The target is a Dabb family protein from a Saprospiraceae bacterium.

Target sequence: MNRRLFNSLGFTSLLAPMTGFNISLESKDPKQMKDIFIHHVFVWLKNPESESDLSQLIEGLQGLTKIKSIKSYHLGVPAATKRDVIDATYAVSWLTIFANSADEQAYQIDQIHLDFIKNYKHLWSKIVVYDSIDHE

Starting minibinder: EIYEVEIDVEYDDDDEEVEEIAKSVSDEELVKAHKKALGIDKNYSKIVRLGNNSLLIAEEDPSEEYILRLIKKDGKLIGEVFKPIF

In silico complex, binder last:
Amino acid sequence: MNRRLFNSLGFTSLLAPMTGFNISLESKDPKQMKDIFIHHVFVWLKNPESESDLSQLIEGLQGLTKIKSIKSYHLGVPAATKRDVIDATYAVSWLTIFANSADEQAYQIDQIHLDFIKNYKHLWSKIVVYDSIDHE
Amino acid sequence: EIYEVEIDVEYDDDDEEVEEIAKSVSDEELVKAHKKALGIDKNYSKIVRLGNNSLLIAEEDPSEEYILRLIKKDGKLIGEVFKPIF
């Protein structure tokens, strides 16, 4: 038995019948996201090598998180993965999740969103958008 | 792309909020101003007032959407037009 597993078992709460290693890693199937509208945006900069432009775009996108109709979000950059099917040429990945299409429309028209477009539009050269719903 | 269109509507009080001024402007007047500024001769498939100060306009062919946001500028009512891109 590994000494780390022993210490984990000895440290775990006596108030919970946890047996360390297996509960967190093996007790759950992946959760399905359902009844959502996914709005996923990939952004290319006019100046891809500009760290200042990237930082400004990220700042603007972080400001969008105040929009109430957003259920959840992810703001990312290309991962370091390399395969023929991976397009890593974008600068930023902006993933937003809504309860439905009406909430995404509310996001589109939100004054915060319109101000973002007005103030940051000069930064990007290309945008690709994937909107998706449950497959059912 | 962002551009501006003049709305042919006057208001008396520079302190009045744009949302209150916008209540006196019909959706038809907003659409008319947008068409005039762009030279658009197209049918709209969807026209939706979004609160008092914004209008969603959907063109039928090609299928495109615009958001028109009303602002006050230099004593005039101005429509800021946004093409949906995010």

All structures and shifts in binding described here are computed predictions, not laboratory measurements.

Problem. The starting binder has no reliable placement on the target, so its contacts are unknown. What comes of changing glutamate 65 to glutamine in its fourth strand?

Solution. The mutant scores below the start, which remains the running best. Removing the charge leaves the placement unsettled, so no contact explains the drop.

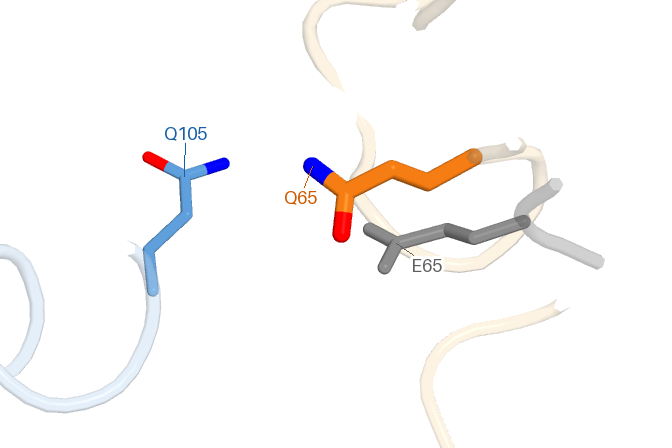
Glutamate 65 to glutamine near target Gln105, with the old side chain gray, the new one orange and target residues blue. Each close-up shows one of several predicted models, with close polar atoms joined by dashes; some don't hold up in repeat predictions, and the text doesn't count them.

Problem. With contacts still unknown, what follows from changing arginine 49 to lysine, isoleucine 57 to threonine and arginine 69 to asparagine, in the binder's second, third and fourth strands?

Solution. This mutant scores far above the start and becomes the running best. The binder now settles into place: Asn69 rests against target Leu114, Lys49 grazes target Ile109, and Thr57 makes no lasting contact. Shorter side chains may let the sheet approach the target, but no single change can take the credit.

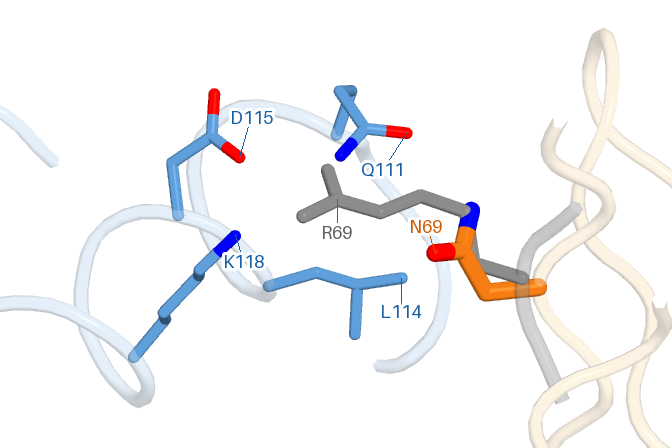
Arginine 69 to asparagine, with target Gln111, Leu114, Asp115 and Lys118.

Problem. Binder Asn43 lies in a loop and has no regular partner on the target. How does asparagine 43 to aspartate fare?

Solution. It is computed to be strongly unfavorable, and the binder's placement becomes uncertain. The contacts do not explain this, though the added charge might disturb the loop.

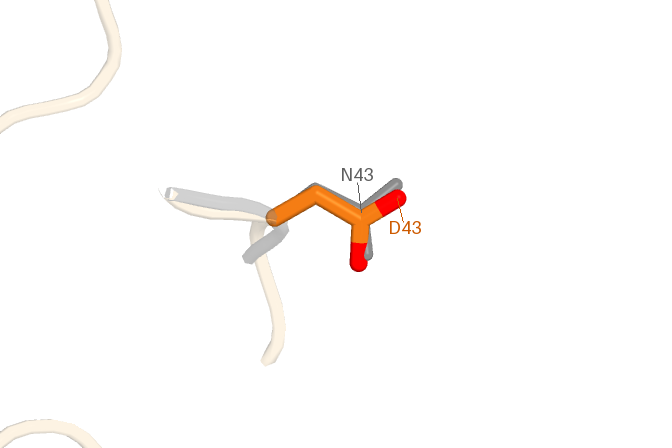
Asparagine 43 to aspartate, laid onto the earlier design's pose, with no target residue close enough to draw.

Problem. In the third strand, binder Leu55 leans against target Gln105. What is the effect of leucine 55 to tryptophan?

Solution. The mutant scores far below the running best and no longer docks in a dependable way. The large indole ring probably needs more room than this spot offers.

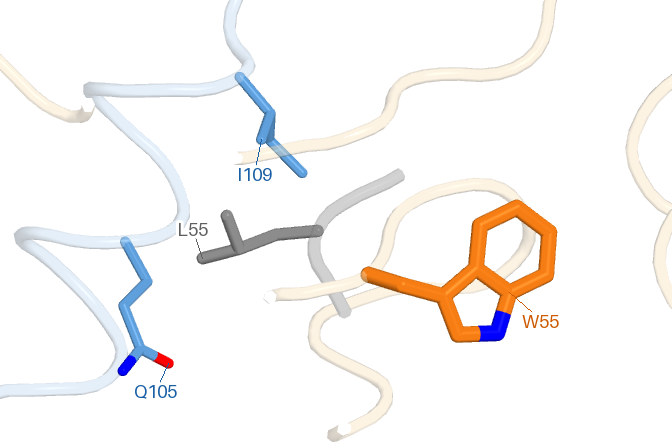
Leucine 55 to tryptophan, with target Gln105 and Ile109.

Problem. Binder Lys49 brushes target Ile109, and binder Leu55 meets target Gln105. The binder's last residue, Phe86, makes a backbone hydrogen bond to target His39 and sits in a pocket of target Val41, Val43, Leu61, Trp94, Phe116, Ile117, Trp124 and Ile127. What happens with lysine 49 to serine, leucine 55 to glutamine and phenylalanine 86 to tyrosine?

Solution. Together they are computed to be highly unfavorable, leaving no trustworthy placement. Burying a hydroxyl in an oily pocket could be costly, as could losing the leucine's packing, but the effects cannot be separated.

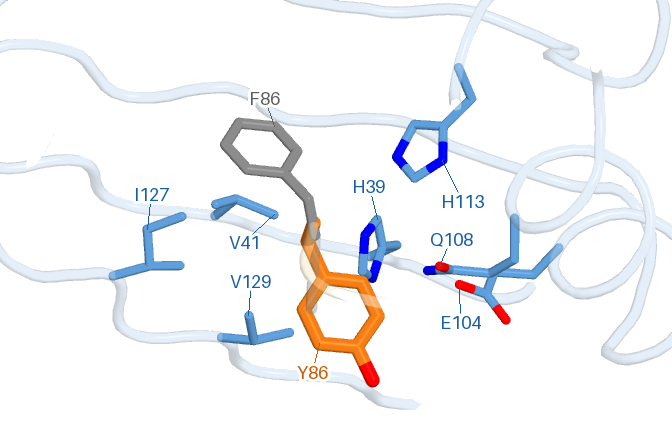
Phenylalanine 86 to tyrosine, with target residues including His39, Val41, His113 and Ile127.

Problem. His34, in the binder's second helix, makes no consistent contact with the target. Where does histidine 34 to glutamine land?

Solution. It scores above the running best and is carried forward. Gln34 has no regular target partner either, and a hydrogen bond from binder Lys46 to target Gln105 disappears. The contacts do not account for the gain.

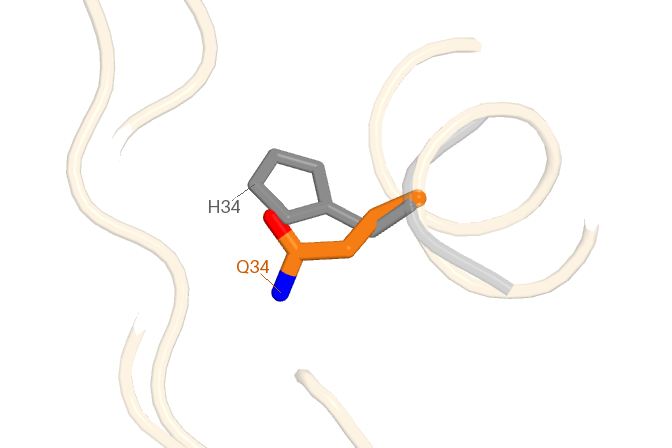
Histidine 34 to glutamine, with no target residue near enough to show.

Problem. Binder Val48, in the second strand, touches target Gln105 and Ile109. Binder Asn53, in the third, lies against target Ile109 and Leu114 and hydrogen-bonds to target Gln111 and the Ile109 backbone. Binder Phe86 fills the pocket. How do valine 48 to leucine, asparagine 53 to valine and phenylalanine 86 to methionine fare together?

Solution. The combination scores far below the running best. Leu48 keeps the same neighbors, while Val53 retains the packing but loses the hydrogen bonds. Met86 adds backbone hydrogen bonds to target Tyr107 and His113, yet no longer reaches target Val43, Leu61 or Trp94. Both the lost bonds at position 53 and the emptier pocket are plausible causes.

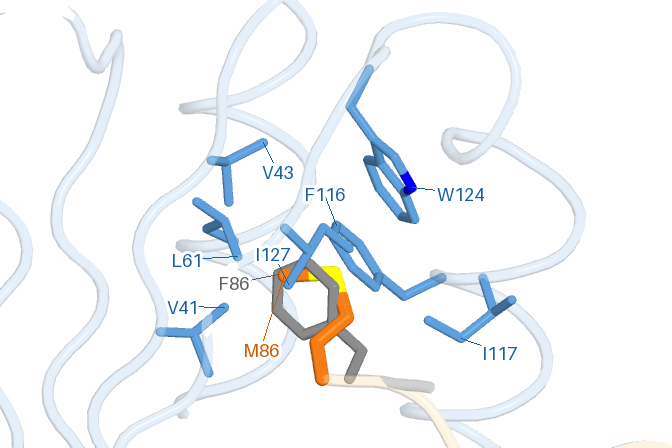
Phenylalanine 86 to methionine, with target residues including Val43, Leu61, Phe116 and Trp124.

Problem. Pro84, in the binder's tail, only skims target Gln108. What does proline 84 to arginine do?

Solution. The change is computed to be very unfavorable, and the binder loses its defined position. Proline restricts the backbone, so its value may lie in steering Phe86 toward the pocket.

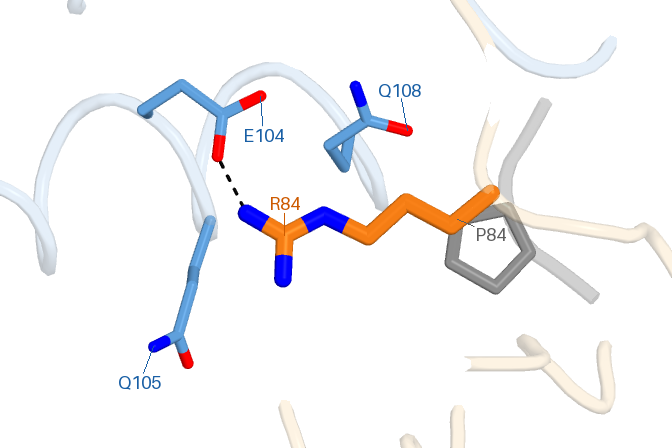
Proline 84 to arginine, with target Glu104, Gln105 and Gln108.

Problem. Binder Phe86 contacts both the aliphatic and the aromatic walls of the target's pocket. How does phenylalanine 86 to tryptophan compare?

Solution. Tryptophan scores below phenylalanine. It touches the same pocket residues and makes backbone hydrogen bonds to target His39 and Gln108, so lost contacts are not the explanation. The larger ring may fit only with some strain.

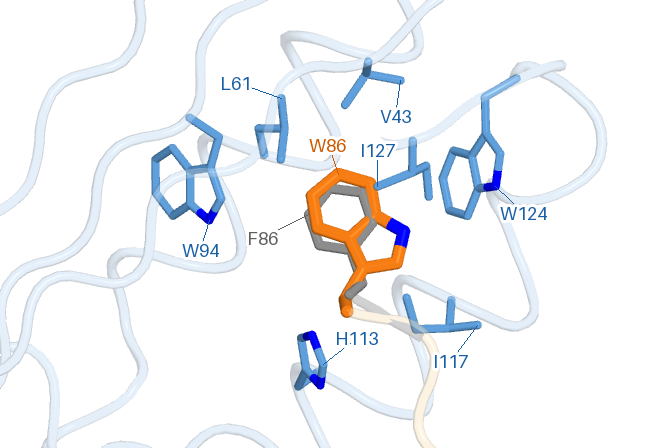
Phenylalanine 86 to tryptophan, with target residues including Val43, Leu61, Trp94 and Trp124.

Problem. The running best retains Pro84 and its glancing contact with target Gln108. What about proline 84 to serine?

Solution. This mutant scores far below the running best, with no clear docking. A small replacement fares as poorly as a large one, which suggests that the tail depends on proline's rigidity.

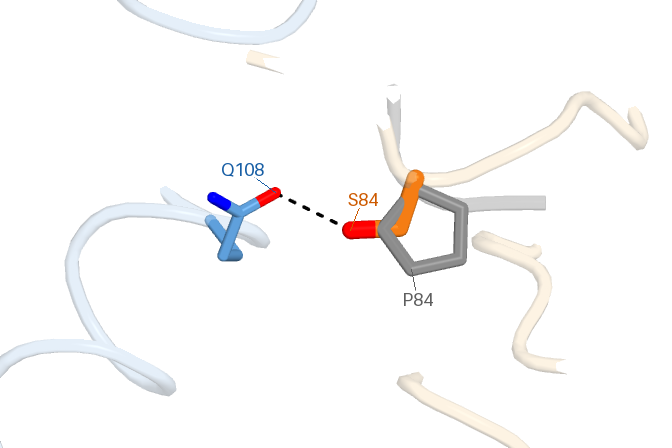
Proline 84 to serine, beside target Gln108.

Problem. Binder Leu50, in the second strand, sits against target Ile109 and Asp110. What results from leucine 50 to isoleucine?

Solution. The swap is computed to be strongly unfavorable. Ile50 keeps target Ile109 but trades target Asp110 for Ala106. The two side chains are equal in size, so branching next to the backbone probably shifts the packing in a way this surface suits less well.

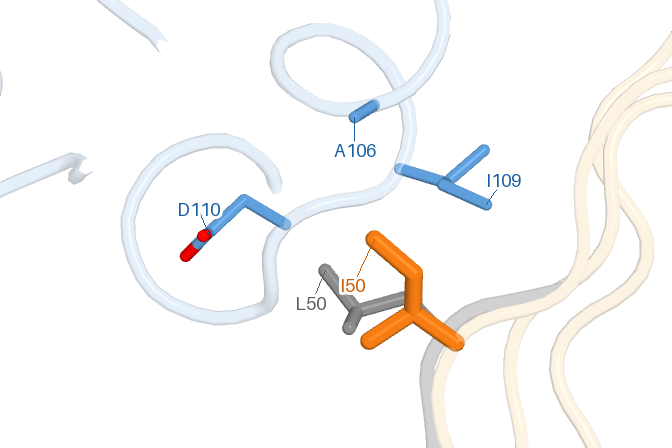
Leucine 50 to isoleucine, with target Ala106, Ile109 and Asp110.

Problem. From the fourth strand, binder Ile67 meets target Ile109 and Leu114. How does isoleucine 67 to methionine turn out?

Solution. It scores far below the running best. Met67 touches the same residues, so the contacts leave the drop unexplained. A flexible chain may support the strand and cover this hydrophobic patch less firmly than a branched one.

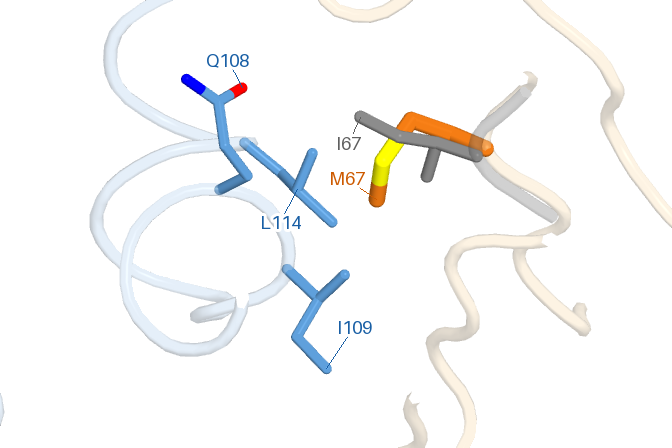
Isoleucine 67 to methionine, with target Gln108, Ile109 and Leu114.

Problem. Further along that strand, binder Asn69 rests against target Leu114. What follows from asparagine 69 to glutamine?

Solution. The change is computed to be favorable, and the mutant becomes the running best. Gln69 exchanges the Leu114 contact for a hydrogen bond to target Gln111. The extra methylene likely brings its amide within reach of that partner.

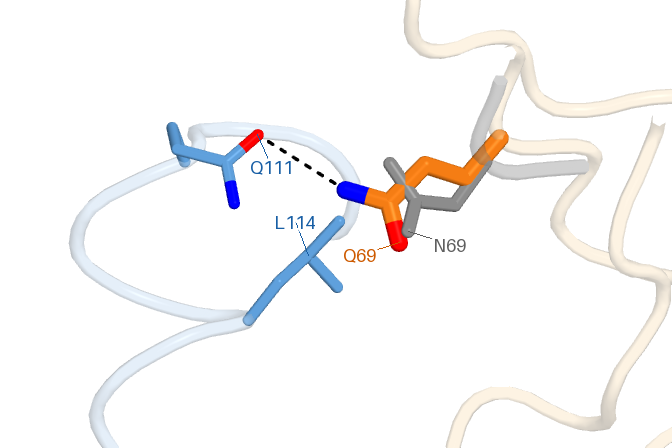
Asparagine 69 to glutamine, with target Gln111 and Leu114.

Problem. Binder Gln69 now hydrogen-bonds to target Gln111. What is the effect of glutamine 69 to arginine, which restores the starting residue?

Solution. Arginine scores below glutamine. It only grazes target Gln111, and the hydrogen bond is gone, suggesting that a neutral amide of suitable length fits better than a long, charged group. The binder still docks, so Arg69 alone probably does not explain the start's uncertain placement.

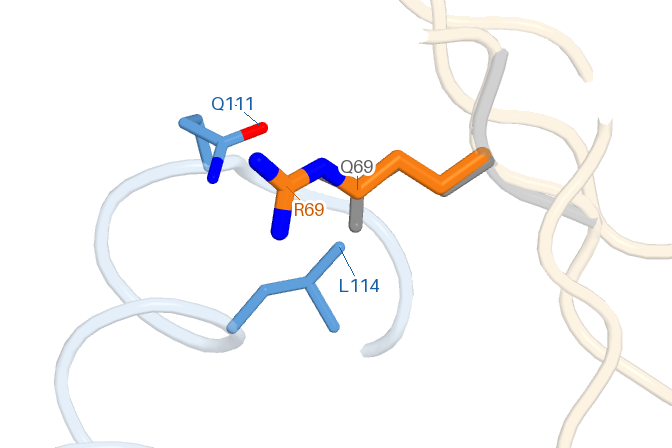
Glutamine 69 to arginine, with target Gln111 and Leu114.

Problem. Binder Lys42, in a loop, has no persistent target contact. Binder Asn53 hydrogen-bonds to target Ile109 and Gln111, and binder Phe86 occupies the pocket, now with backbone hydrogen bonds to target His39 and Gln108. What comes of lysine 42 to glutamate, asparagine 53 to leucine and phenylalanine 86 to isoleucine?

Solution. The set is computed to be highly unfavorable, and no reliable complex emerges. It reverses a charge, removes a hydrogen-bonding amide and takes the ring out of the pocket, any of which might contribute.

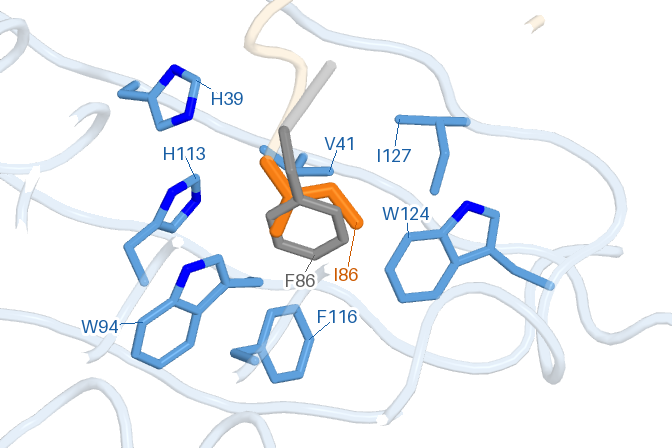
Phenylalanine 86 to isoleucine, with target residues including His39, Val41, Trp94 and Phe116.

Problem. The running best still has Phe86 in the target's pocket. How does phenylalanine 86 to isoleucine fare alone?

Solution. It scores far below the running best, and this one change is enough to unsettle the docking. Hydrophobicity alone seems insufficient: a short, branched side chain probably cannot fill the space that a flat ring does.

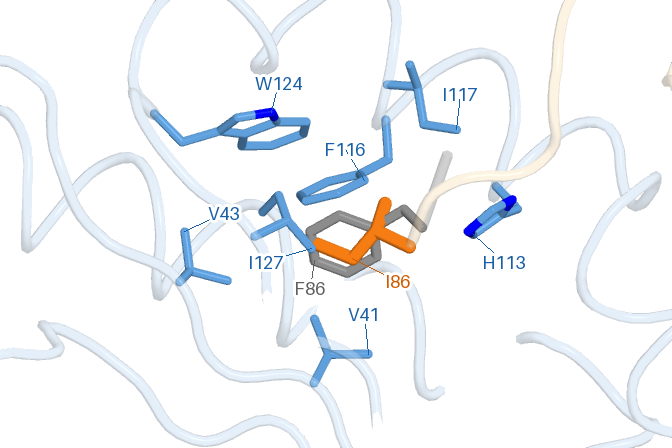
Phenylalanine 86 to isoleucine, with target residues including Val41, Val43, Phe116 and Trp124.

Problem. In the binder's tail, Ile85 lies against target Ile117. What does isoleucine 85 to tyrosine do?

Solution. The mutant is computed to be very unfavorable. Tyr85 leaves target Ile117 for Trp124. Both line the pocket, so the bulkier ring may give up useful packing and also disturb how binder Phe86 sits.

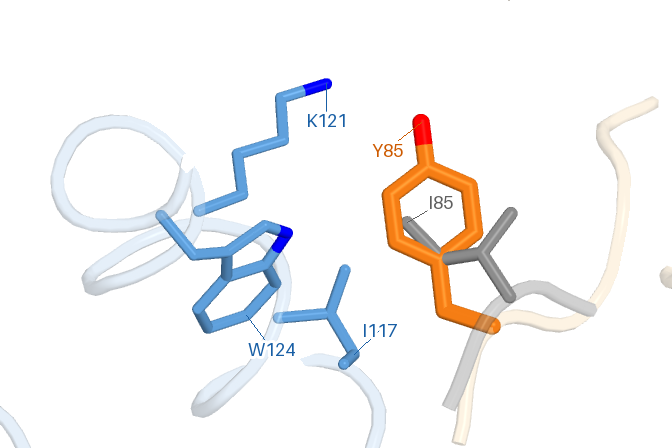
Isoleucine 85 to tyrosine, with target Ile117, Lys121 and Trp124.

The best design overall carries histidine 34 to glutamine, arginine 49 to lysine, isoleucine 57 to threonine and arginine 69 to glutamine. It scores far above the start, and its interface is predicted with confidence.

Final sequence: EIYEVEIDVEYDDDDEEVEEIAKSVSDEELVKAQKKALGIDKNYSKIVKLGNNSLLTAEEDPSEEYILQLIKKDGKLIGEVFKPIF

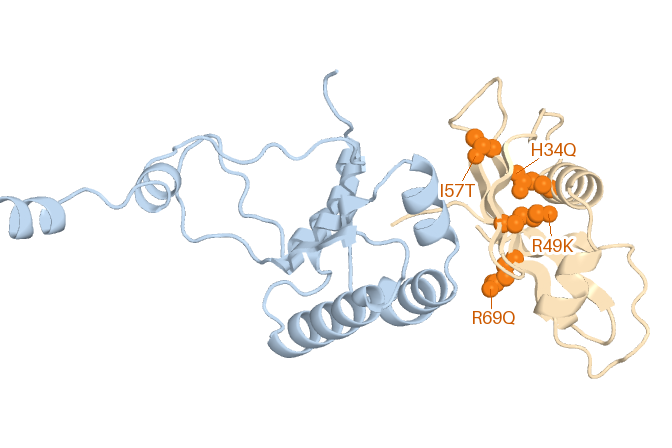
The whole final complex, with the target pale blue, the binder pale orange and the side chains that differ from the start as orange spheres.

The predictions favor a binder that sets a terminal phenylalanine, Phe86, into the target's hydrophobic pocket, with backbone hydrogen bonds to target His39 and Gln108. Tryptophan suits that position less well, and isoleucine far less. Just before it, they favor a rigid proline at binder position 84 and a compact isoleucine at 85.

They also favor a sheet that covers target Gln105, Ile109 and Leu114 with closely fitting aliphatic side chains: binder Val48, Leu50, Leu55 and Ile67. Neutral amides complete this face, with binder Asn53 and Gln69 bonding to target Gln111, and Asn53 also to the target's Ile109 backbone. Binder Phe82 meets target Leu114 and binder Glu1 forms a salt bridge with target Lys121, though no mutant tests either.

The predictions argue against large rings at binder positions 55 and 85, altered branching at 50 and 67, a more flexible residue at 84, and aspartate at 43, even though that position has no lasting contact with the target.